# Reshaping an antibody against a Bacillus phosphoglycolate phosphatase

The surface this antibody covers is a short helix, with neighboring loops and a strand, on phosphoglycolate phosphatase from the Bacillus cereus group. It mixes charged side chains with aromatic and aliphatic ones.

Target: MPQTKYRYAATSSRKTWLDLTKCAVIGDRWTDIVAGATVHATTILVRTGAGYDALHTYRDKWAHIEPNYIAENFEDATNWVLNQL

Starting antibody Fv: VH: DVQLQESGPSLVKPSQTLSLTCSVTGDSVSSDIWSWIRKFPGNRLEYMGYVNSDGIIYYNPSLKSRISITRDTSKNQYYLDLNSVTTEDTATYYCANLQSGYWGQGTLVTVSA VL: DIVLTQSPATLSVTPGNSVSLSCRASQSVQNLLHWYQQKSHESPRLLIKYASTLDSGIPSRFRGRGRGTRFRLSINSVETEDFGMYFCQQDYRTPITFGGGTKLEIK

Co-folded model of the target and the binder:
């Protein structure tokens, strides 16, 4: 059974084609989650850094968006993504 | 290790302002999120609010008209003011960092004439 | 507000037996459900974070599970030091809320 790869968007300086619906966005800011949700990527909010603020102080700015997973840290986030393959 | 310690009066009269201080050691109040929680008689916990690393404040809407949370980064302290108290504000007040799970020992504040 | 409903309110157990405590959320909190223990005259102590992760120093007889709206805390072979109050807490949606608690007491 082939593994579904998760990818992040490449920079404009490279000729890379991505299926963003098969990508994961891992970030600690609500703007990262909005960006991922807009392109229907899998979204993971990390609670380290600004992530707690995203869920509480800034929740109203992205109230209609639900992340797919909320991780304690980046290690938890990457482990979760790998377990979804 | 992070330690938090509440201080302030144990008795406050109705209609006055309840004022508490949380002293933090082992971490900076200018980093992370620092909360106030209270526990009523009968074991009901209520989240009151926090100050975040940028100094931005969140208040529980149920308290928004009466609550003020501030901080003093030079003293590594943050504060709770609760205005116009009634006997229903009698509770044990905790300061806490909920992300790390560290809580102060708690201070009982009784509101009574 | 997200309401957390804990059951039972009181659970009587003989040391050595195992128990399971329930926490039900009024709407999904994903995995942002944490468990605290509070003994008399002590501050709450974090046991389980993110539904299933033991906090540092917590004995392995404690186990958390669940996601979404239904969560359980299990204690295998209850010890006398385990008696006290247990609270669930969510920080998925503002305001942060706590459950009403389960008192674990000696039978």
């Amino acid at each position: 059974m082939p593994q579904t790869k998760y990818r992040y968007a490449a920079t404009s300086s490279r000729k890379t084609w991505l299926d963003l619906t098969k990508c994961a966005v891992i970030g600690d800011r609500w703007t990262d989650i909005v960006a991922g949700a807009t392109v229907h990527a899998t979204t993971i909010l990390v609670r380290t850094g600004a992530g707690y603020d995203a869920l509480h102080t800034y929740r109203d700015k992205w109230a209609h968006i639900e992340p797919n997973y909320i991780a304690e840290n980046f290690e938890d986030a990457t482990n979760w993504v790998l377990n979804q393959l | 290790d992070v330690q938090l310690q509440e201080s302030g009066p144990s008795l406050v009269k109705p209609s006055q302002t309840l004022s508490l201080t949380c002293s933090v050691t082992g971490d900076s109040v200018s980093s992370d999120i620092w909360s106030w929680i209270r526990k009523f008689p009968g074991n009901r916990l209520e989240y009151m609010g926090y100050v975040n690393s940028d100094g931005i404040i969140y208040y529980n809407p149920s308290l928004k008209s009466r609550i003020s949370i501030t901080r003093d980064t030079s003293k590594n302290q943050y504060y709770l003011d609760l205005n116009s108290v009634t006997t229903e504000d009698t509770a044990t007040y905790y300061c806490a960092n909920l992300q790390s799970g560290y809580w102060g020992q708690g201070t009982l504040v009784t509101v009574s004439a | 507000d997200i309401v957390l409903t804990q059951s039972p309110a009181t659970l009587s157990v003989t040391p050595g037996n195992s128990v399971s405590l329930s926490c039900r959320a009024s709407q999904s909190v994903q995995n942002l459900l944490h468990w605290y223990q509070q003994k008399s005259h002590e501050s709450p102590r974090l046991l389980i974070k993110y539904a299933s992760t033991l906090d540092s120093g917590i004995p392995s007889r404690f186990r958390g599970r669940g996601r979404g709206t239904r969560f359980r805390l299990s204690i295998n072979s209850v010890e006398t030091e385990d008696f006290g109050m247990y609270f669930c807490q969510q920080d998925y949606r503002t305001p942060i809320t706590f459950g009403g608690g389960t008192k674990l007491e000696i039978k």

Every structure here is predicted, and every effect comes from comparing computed interfaces rather than from measurement. Antibody residues carry H: (heavy) or L: (light), target residues have no prefix, and numbering is sequential along each chain. Each trial modifies the running best.

## 1. L:Y50K + L:R93Y

Problem: L:Tyr50 (CDR-L2) rests against Arg47 and Glu72, while L:Arg93 (CDR-L3) pairs with Glu66 but sits near the like-charged Arg59. What happens when ring and charge trade places?

Solution: Predicted affinity is essentially unchanged, so the starting design stays. The lysine forms salt bridges with Glu72 and Asp76, and the tyrosine meets Arg59. Losing the Glu66 and L:Lys49–Glu72 salt bridges may offset these gains.

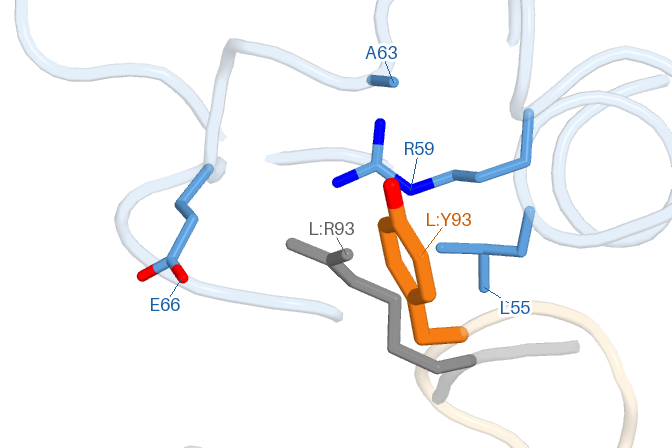
L:R93Y near Arg59 and Glu66, with the old side chain gray, the new one orange and target residues blue. These views use one predicted model apiece and draw its polar contacts as dashes; the discussion ignores those that don't recur across predictions.

## 2. L:Q30N + L:R93D

Problem: L:Gln30 (CDR-L1) hydrogen-bonds to the Pro67 backbone, and L:Arg93 lies between Arg59 and Glu66. How do a shorter amide and a reversed charge fare?

Solution: Predicted affinity falls sharply, and no reliable binding arrangement emerges. Asparagine may not reach the backbone, and aspartate could repel Glu66.

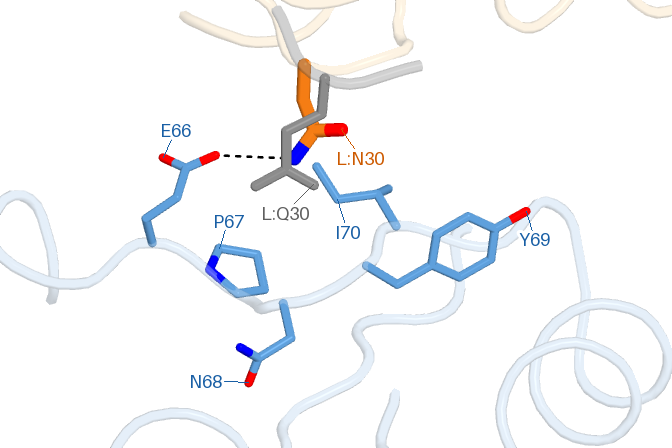
L:Q30N beside Pro67, Asn68 and Tyr69.

## 3. L:D91Y + L:R93I

Problem: In CDR-L3, L:Asp91 pairs with Arg47 and bonds to His56 through its backbone, while L:Arg93 pairs with Glu66. Can uncharged side chains serve?

Solution: The pair is predicted to destabilize the complex greatly, leaving the antibody's placement uncertain. Removing both salt bridges at once is a plausible cause.

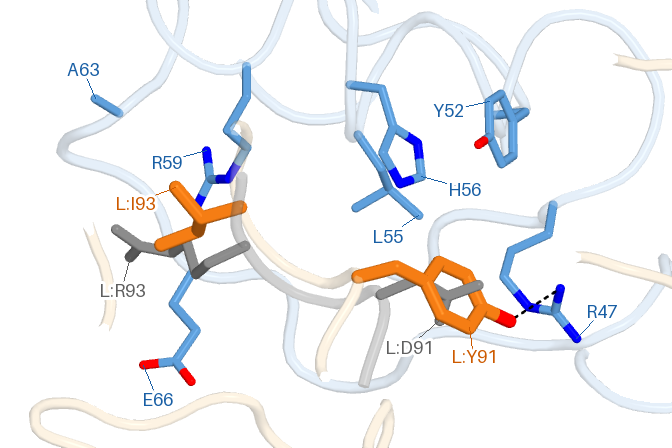
L:D91Y + L:R93I near Arg47, His56 and Glu66.

## 4. H:I33L + H:D54E + L:Y50D

Problem: H:Ile33 (CDR-H1) touches Tyr52, H:Asp54 (CDR-H2) has no steady partner, and L:Tyr50 contacts Arg47 and Glu72. What do two conservative substitutions and a new acid bring?

Solution: Predicted affinity rises, and all three carry forward. L:Asp50 takes over the Arg47 salt bridge from L:Asp91, despite lying near Glu72. H:Leu33 keeps Tyr52 and H:Glu54 remains unengaged, but neighboring CDR-H2 residues gain contacts, so credit is hard to assign.

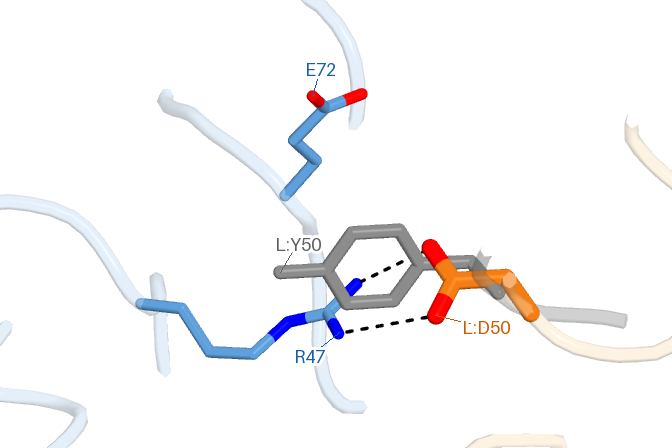
L:Y50D beside Arg47 and Glu72.

## 5. H:Y50M + H:I57T

Problem: In CDR-H2, H:Tyr50 contacts Tyr52 and His56 and hydrogen-bonds to Asp53 and Thr57. The H:Ile57 backbone also bonds to Thr57. What follows from methionine and threonine here?

Solution: Predicted affinity rises sharply, giving a new running best. H:Met50 retains only His56, and H:Thr57 hardly reaches the target. However, H:Leu33 gains His56, and H:Asn52 nestles against Asp53 and bonds to Tyr58. Flexible methionine may let the helix settle differently, though its effect is not isolated.

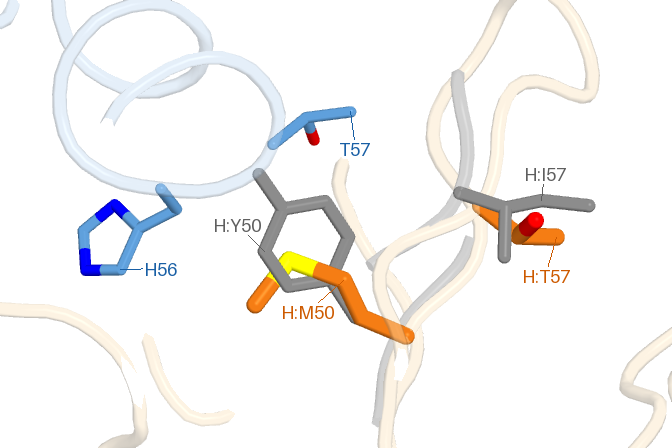
H:Y50M + H:I57T near His56 and Thr57, with the old binder overlaid on the new pose.

## 6. L:D50Y + L:T94N

Problem: L:Asp50 pairs with Arg47, while L:Thr94 (CDR-L3) lies against His56 and Arg59 and hydrogen-bonds to Asp60. How does the original tyrosine do alongside an asparagine?

Solution: Predicted affinity drops steeply. The tyrosine regains its former contacts, and the asparagine bonds to His56 and the helix backbone but loses Arg59 and Asp60. Heavy-chain contacts shift too, suggesting a less favorable seating.

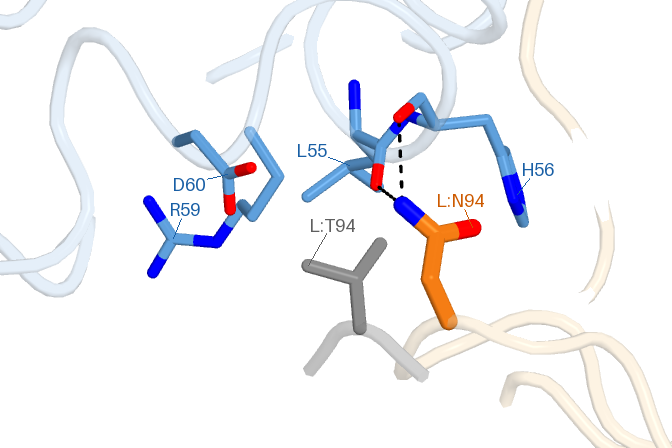
L:T94N near His56, Arg59 and Asp60.

## 7. H:L33F + L:L32K

Problem: H:Leu33 touches Tyr52, Asp53 and His56, and L:Leu32 (CDR-L1) touches Leu55 and Ile70. What if one turns aromatic and the other positive?

Solution: The substitutions are predicted to destabilize the complex severely, and the modelled docking is unreliable. Phenylalanine may crowd the helix, while lysine would put charge on a hydrophobic patch.

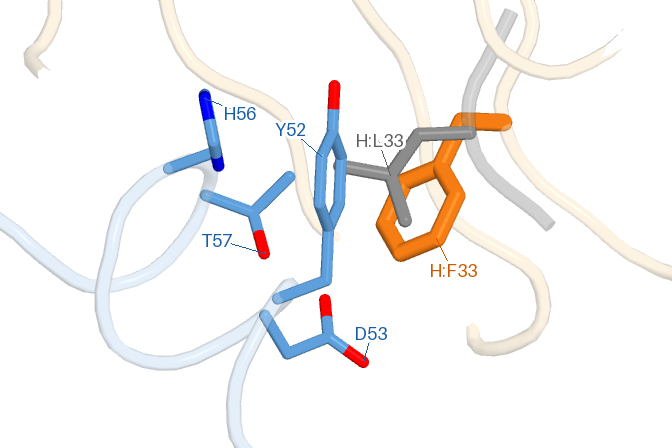
H:L33F beside Tyr52, Asp53 and His56.

## 8. H:Y58V + L:I96Y

Problem: H:Tyr58 (CDR-H2) only grazes Thr57 and Asp60, while L:Ile96 (CDR-L3) meets His56. Does it matter which carries the ring?

Solution: Predicted affinity falls. The valine contacts Thr57 and the tyrosine keeps His56, but L:Tyr92 and L:Arg93 lose contacts with Arg59. The added bulk may nudge CDR-L3 aside.

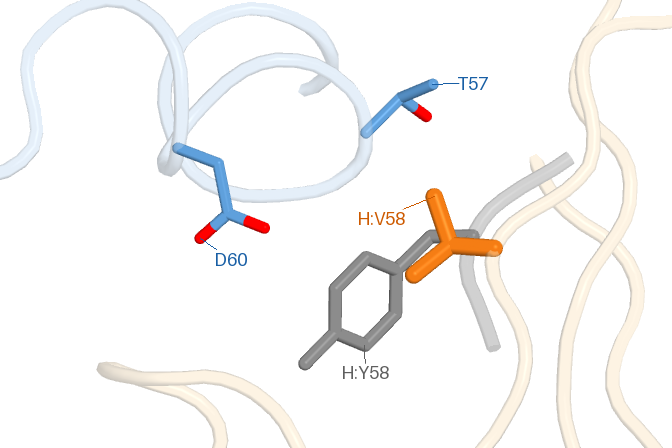
H:Y58V near Thr57 and Asp60.

## 9. H:M50Y + H:Q99L + L:Y92L

Problem: H:Met50 touches His56, and H:Gln99 (CDR-H3) lies against Tyr52, bonding through its backbone. L:Tyr92 (CDR-L3) hydrogen-bonds to Arg59 and Glu66 and covers Ile70. How do a restored tyrosine and two leucines fare?

Solution: A large fall in affinity is predicted. H:Tyr50 recovers its hydrogen bonds, but H:Asn52 loses its bond to Tyr58. Neither leucine keeps its predecessor's hydrogen bonds, which probably contributes.

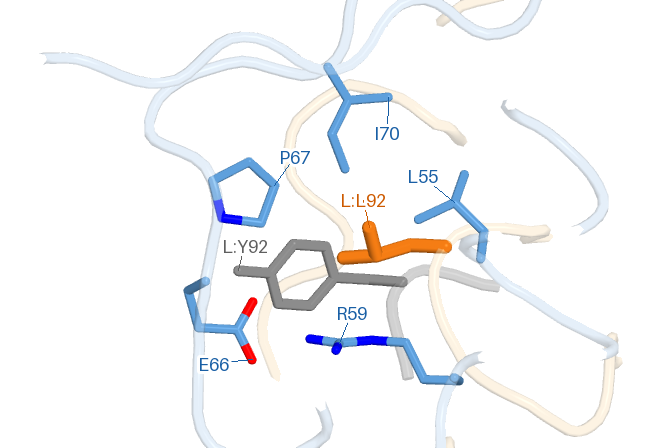
L:Y92L near Arg59, Glu66 and Ile70.

## 10. H:Q99E + L:T94L

Problem: H:Gln99 engages Tyr52, and L:Thr94 touches His56 and Arg59 while bonding to Asp60. What do an acid and a hydrophobic side chain do here?

Solution: Predicted affinity falls markedly. The glutamate preserves the Tyr52 contacts, and the leucine keeps His56 and Arg59 but cannot bond to Asp60. Its neighbors also slip from Arg59, hinting that threonine steadies this loop, though the new charge could also matter.

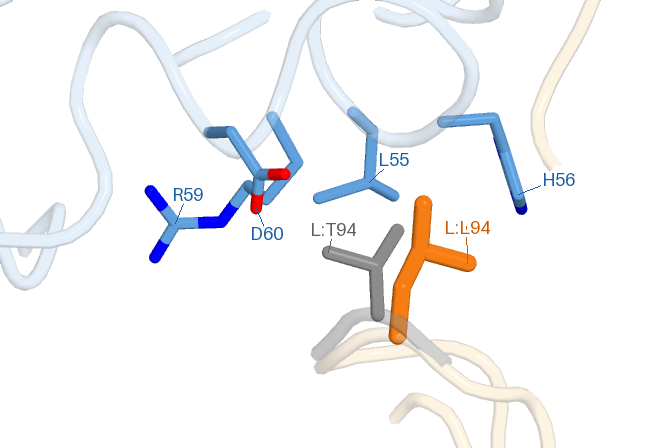
L:T94L near His56, Arg59 and Asp60.

## 11. H:L33D + L:Q30Y

Problem: H:Leu33 rests on Tyr52, Asp53 and His56, and L:Gln30 bonds to the Pro67 backbone. Can these sites take an acid and a ring?

Solution: Strong destabilization of the complex is predicted, with no trustworthy placement. Aspartate could repel Asp53, and tyrosine may not reproduce glutamine's hydrogen bond.

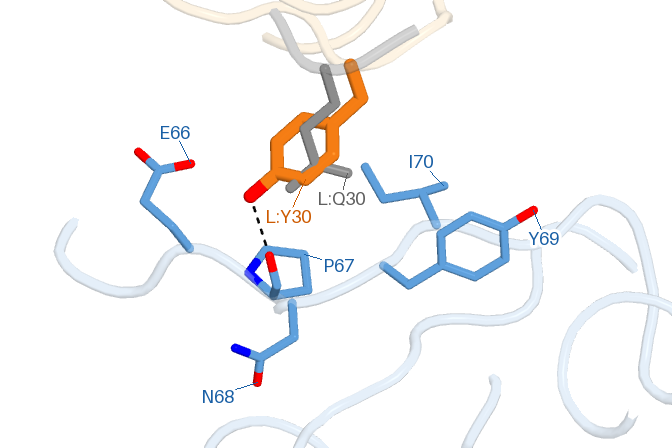
L:Q30Y beside Pro67, Tyr69 and Ile70.

## 12. H:Y58V + L:L32V

Problem: H:Tyr58 skims Thr57 and Asp60, while L:Leu32 spans Leu55 and Ile70. What happens when both shrink to valine?

Solution: Predicted affinity falls a long way. H:Val58 again meets Thr57, while L:Val32 keeps Ile70 but loses Leu55, apparently lacking the reach. Both trials containing H:Y58V lose ground, so it may share the blame.

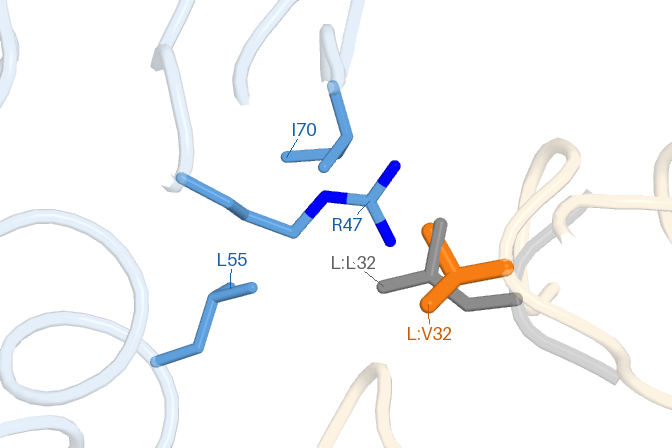
L:L32V near Leu55 and Ile70.

## 13. H:Q99F + L:L32F

Problem: H:Gln99 sits against Tyr52, and L:Leu32 against Leu55 and Ile70. How does phenylalanine fare at both?

Solution: The pair is predicted to destabilize the complex heavily, and its geometry is uncertain. Either rigid ring could be too bulky for its site.

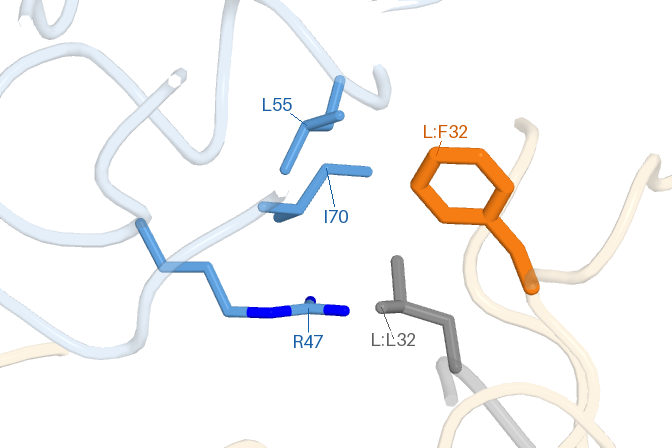
L:L32F near Arg47, Leu55 and Ile70.

## 14. H:N52T + L:Y92G

Problem: H:Asn52 (CDR-H2) hydrogen-bonds to Asp53 and Tyr58, and L:Tyr92 engages Arg59, Glu66 and Ile70. What is the effect of trimming both?

Solution: Predicted affinity plunges, and no dependable arrangement appears. Glycine has no side chain to offer Glu66 or Ile70, and threonine may miss the amide's partners.

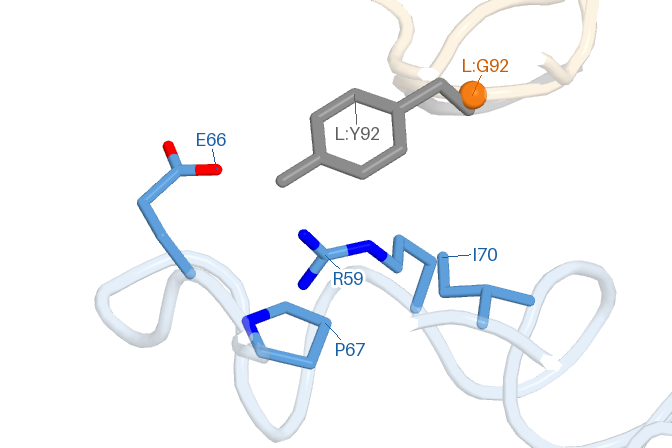
L:Y92G near Glu66 and Ile70, with the variant overlaid on the earlier design's pose.

## 15. H:Q99V + L:D91S

Problem: H:Gln99 bonds to Tyr52 through its backbone, and L:Asp91 now touches and hydrogen-bonds to His56. What do shorter side chains change?

Solution: Predicted affinity falls. The valine touches Tyr52 without the backbone bond, and the serine only brushes Leu55 and His56. A looser hold on the helix is the likely reason.

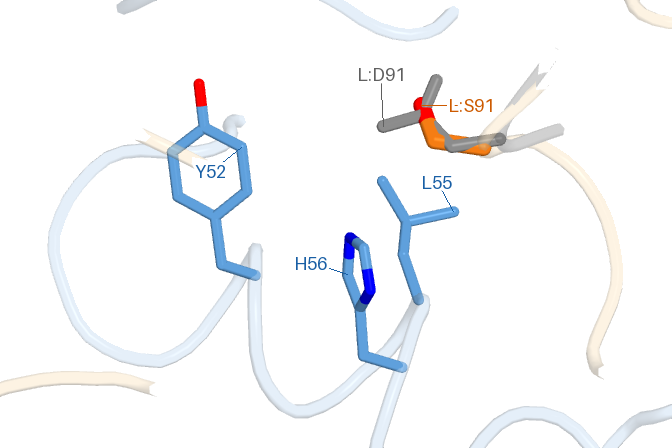
L:D91S near Leu55 and His56.

## 16. H:L98I + L:Y92W + L:T94S

Problem: H:Leu98 (CDR-H3) grazes Tyr52, L:Tyr92 engages Arg59, Glu66 and Ile70, and L:Thr94 meets His56, Arg59 and Asp60. Can close chemical relatives stand in?

Solution: Predicted affinity falls substantially. The isoleucine stays peripheral, the tryptophan retains only Ile70, and the serine just bonds to His56. Losing the bonds to Glu66 and Asp60 probably matters.

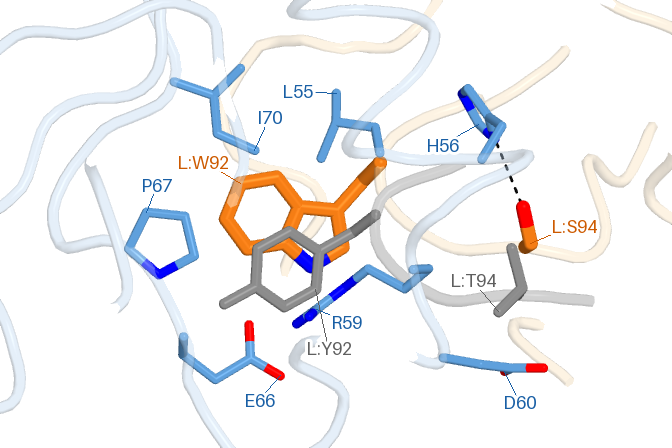
L:Y92W + L:T94S near His56, Asp60, Glu66 and Ile70.

## 17. H:L33I + L:N31H

Problem: H:Leu33 touches Tyr52, Asp53 and His56, while L:Asn31 (CDR-L1) scarcely reaches Ile70. What comes of restoring isoleucine and adding histidine?

Solution: The pair is predicted to stabilize the complex and becomes the running best. H:Ile33 gives up His56, but L:His31 rests against Tyr69 and bonds to the Ile70 backbone, and L:Gln30 also gains Tyr69. This closer fit along the strand may explain the gain, though neither substitution is tested alone.

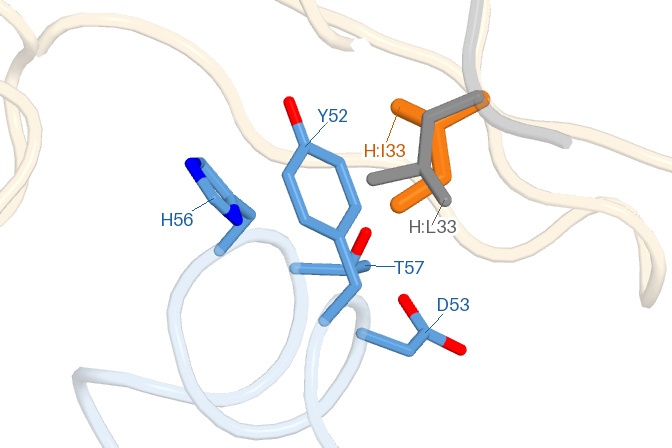
H:L33I beside Tyr52, Asp53 and His56.

## What this target wants

The best design overall comes from trial 17, with predicted affinity far above the start and a confidently modelled interface. It carries H:Y50M + H:D54E + H:I57T + L:N31H + L:Y50D.

Final antibody Fv: VH: DVQLQESGPSLVKPSQTLSLTCSVTGDSVSSDIWSWIRKFPGNRLEYMGMVNSEGITYYNPSLKSRISITRDTSKNQYYLDLNSVTTEDTATYYCANLQSGYWGQGTLVTVSA VL: DIVLTQSPATLSVTPGNSVSLSCRASQSVQHLLHWYQQKSHESPRLLIKDASTLDSGIPSRFRGRGRGTRFRLSINSVETEDFGMYFCQQDYRTPITFGGGTKLEIK

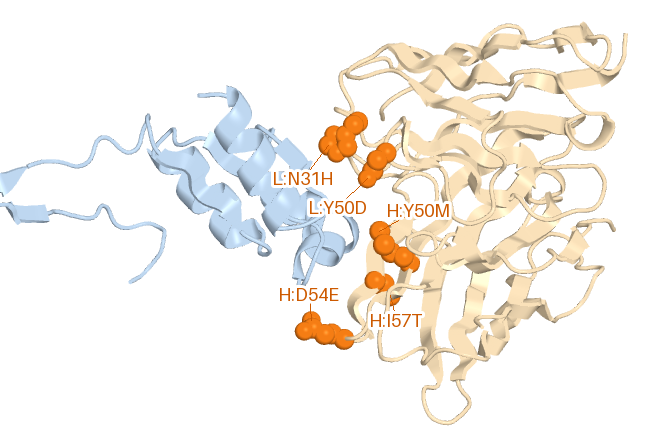
The whole final complex, with the target pale blue, the binder pale orange and side chains that differ from the start as orange spheres.

Because substitutions come in groups, preferences at single positions are inferences. Along the helix, the predictions favor a branched hydrophobic residue at H:33, flexible H:Met50 against His56, and amides at H:52 and H:99. His56 is also enclosed by L:Asp91, L:Ile96 and L:Thr94, whose hydroxyl reaches Asp60.

Beyond the helix, they favor L:Tyr92 and L:Arg93 facing Glu66, an acid at L:50 for Arg47, and L:Leu32 spanning Leu55 and Ile70. L:Gln30 and L:His31 suit the exposed backbone and the Tyr69 ring.

The predictions argue against charge or aromatic bulk at H:33 and L:32, shortening L:32, and giving up the CDR-L3 hydrogen bonds to Asp60 and Glu66, even through conservative-looking substitutions.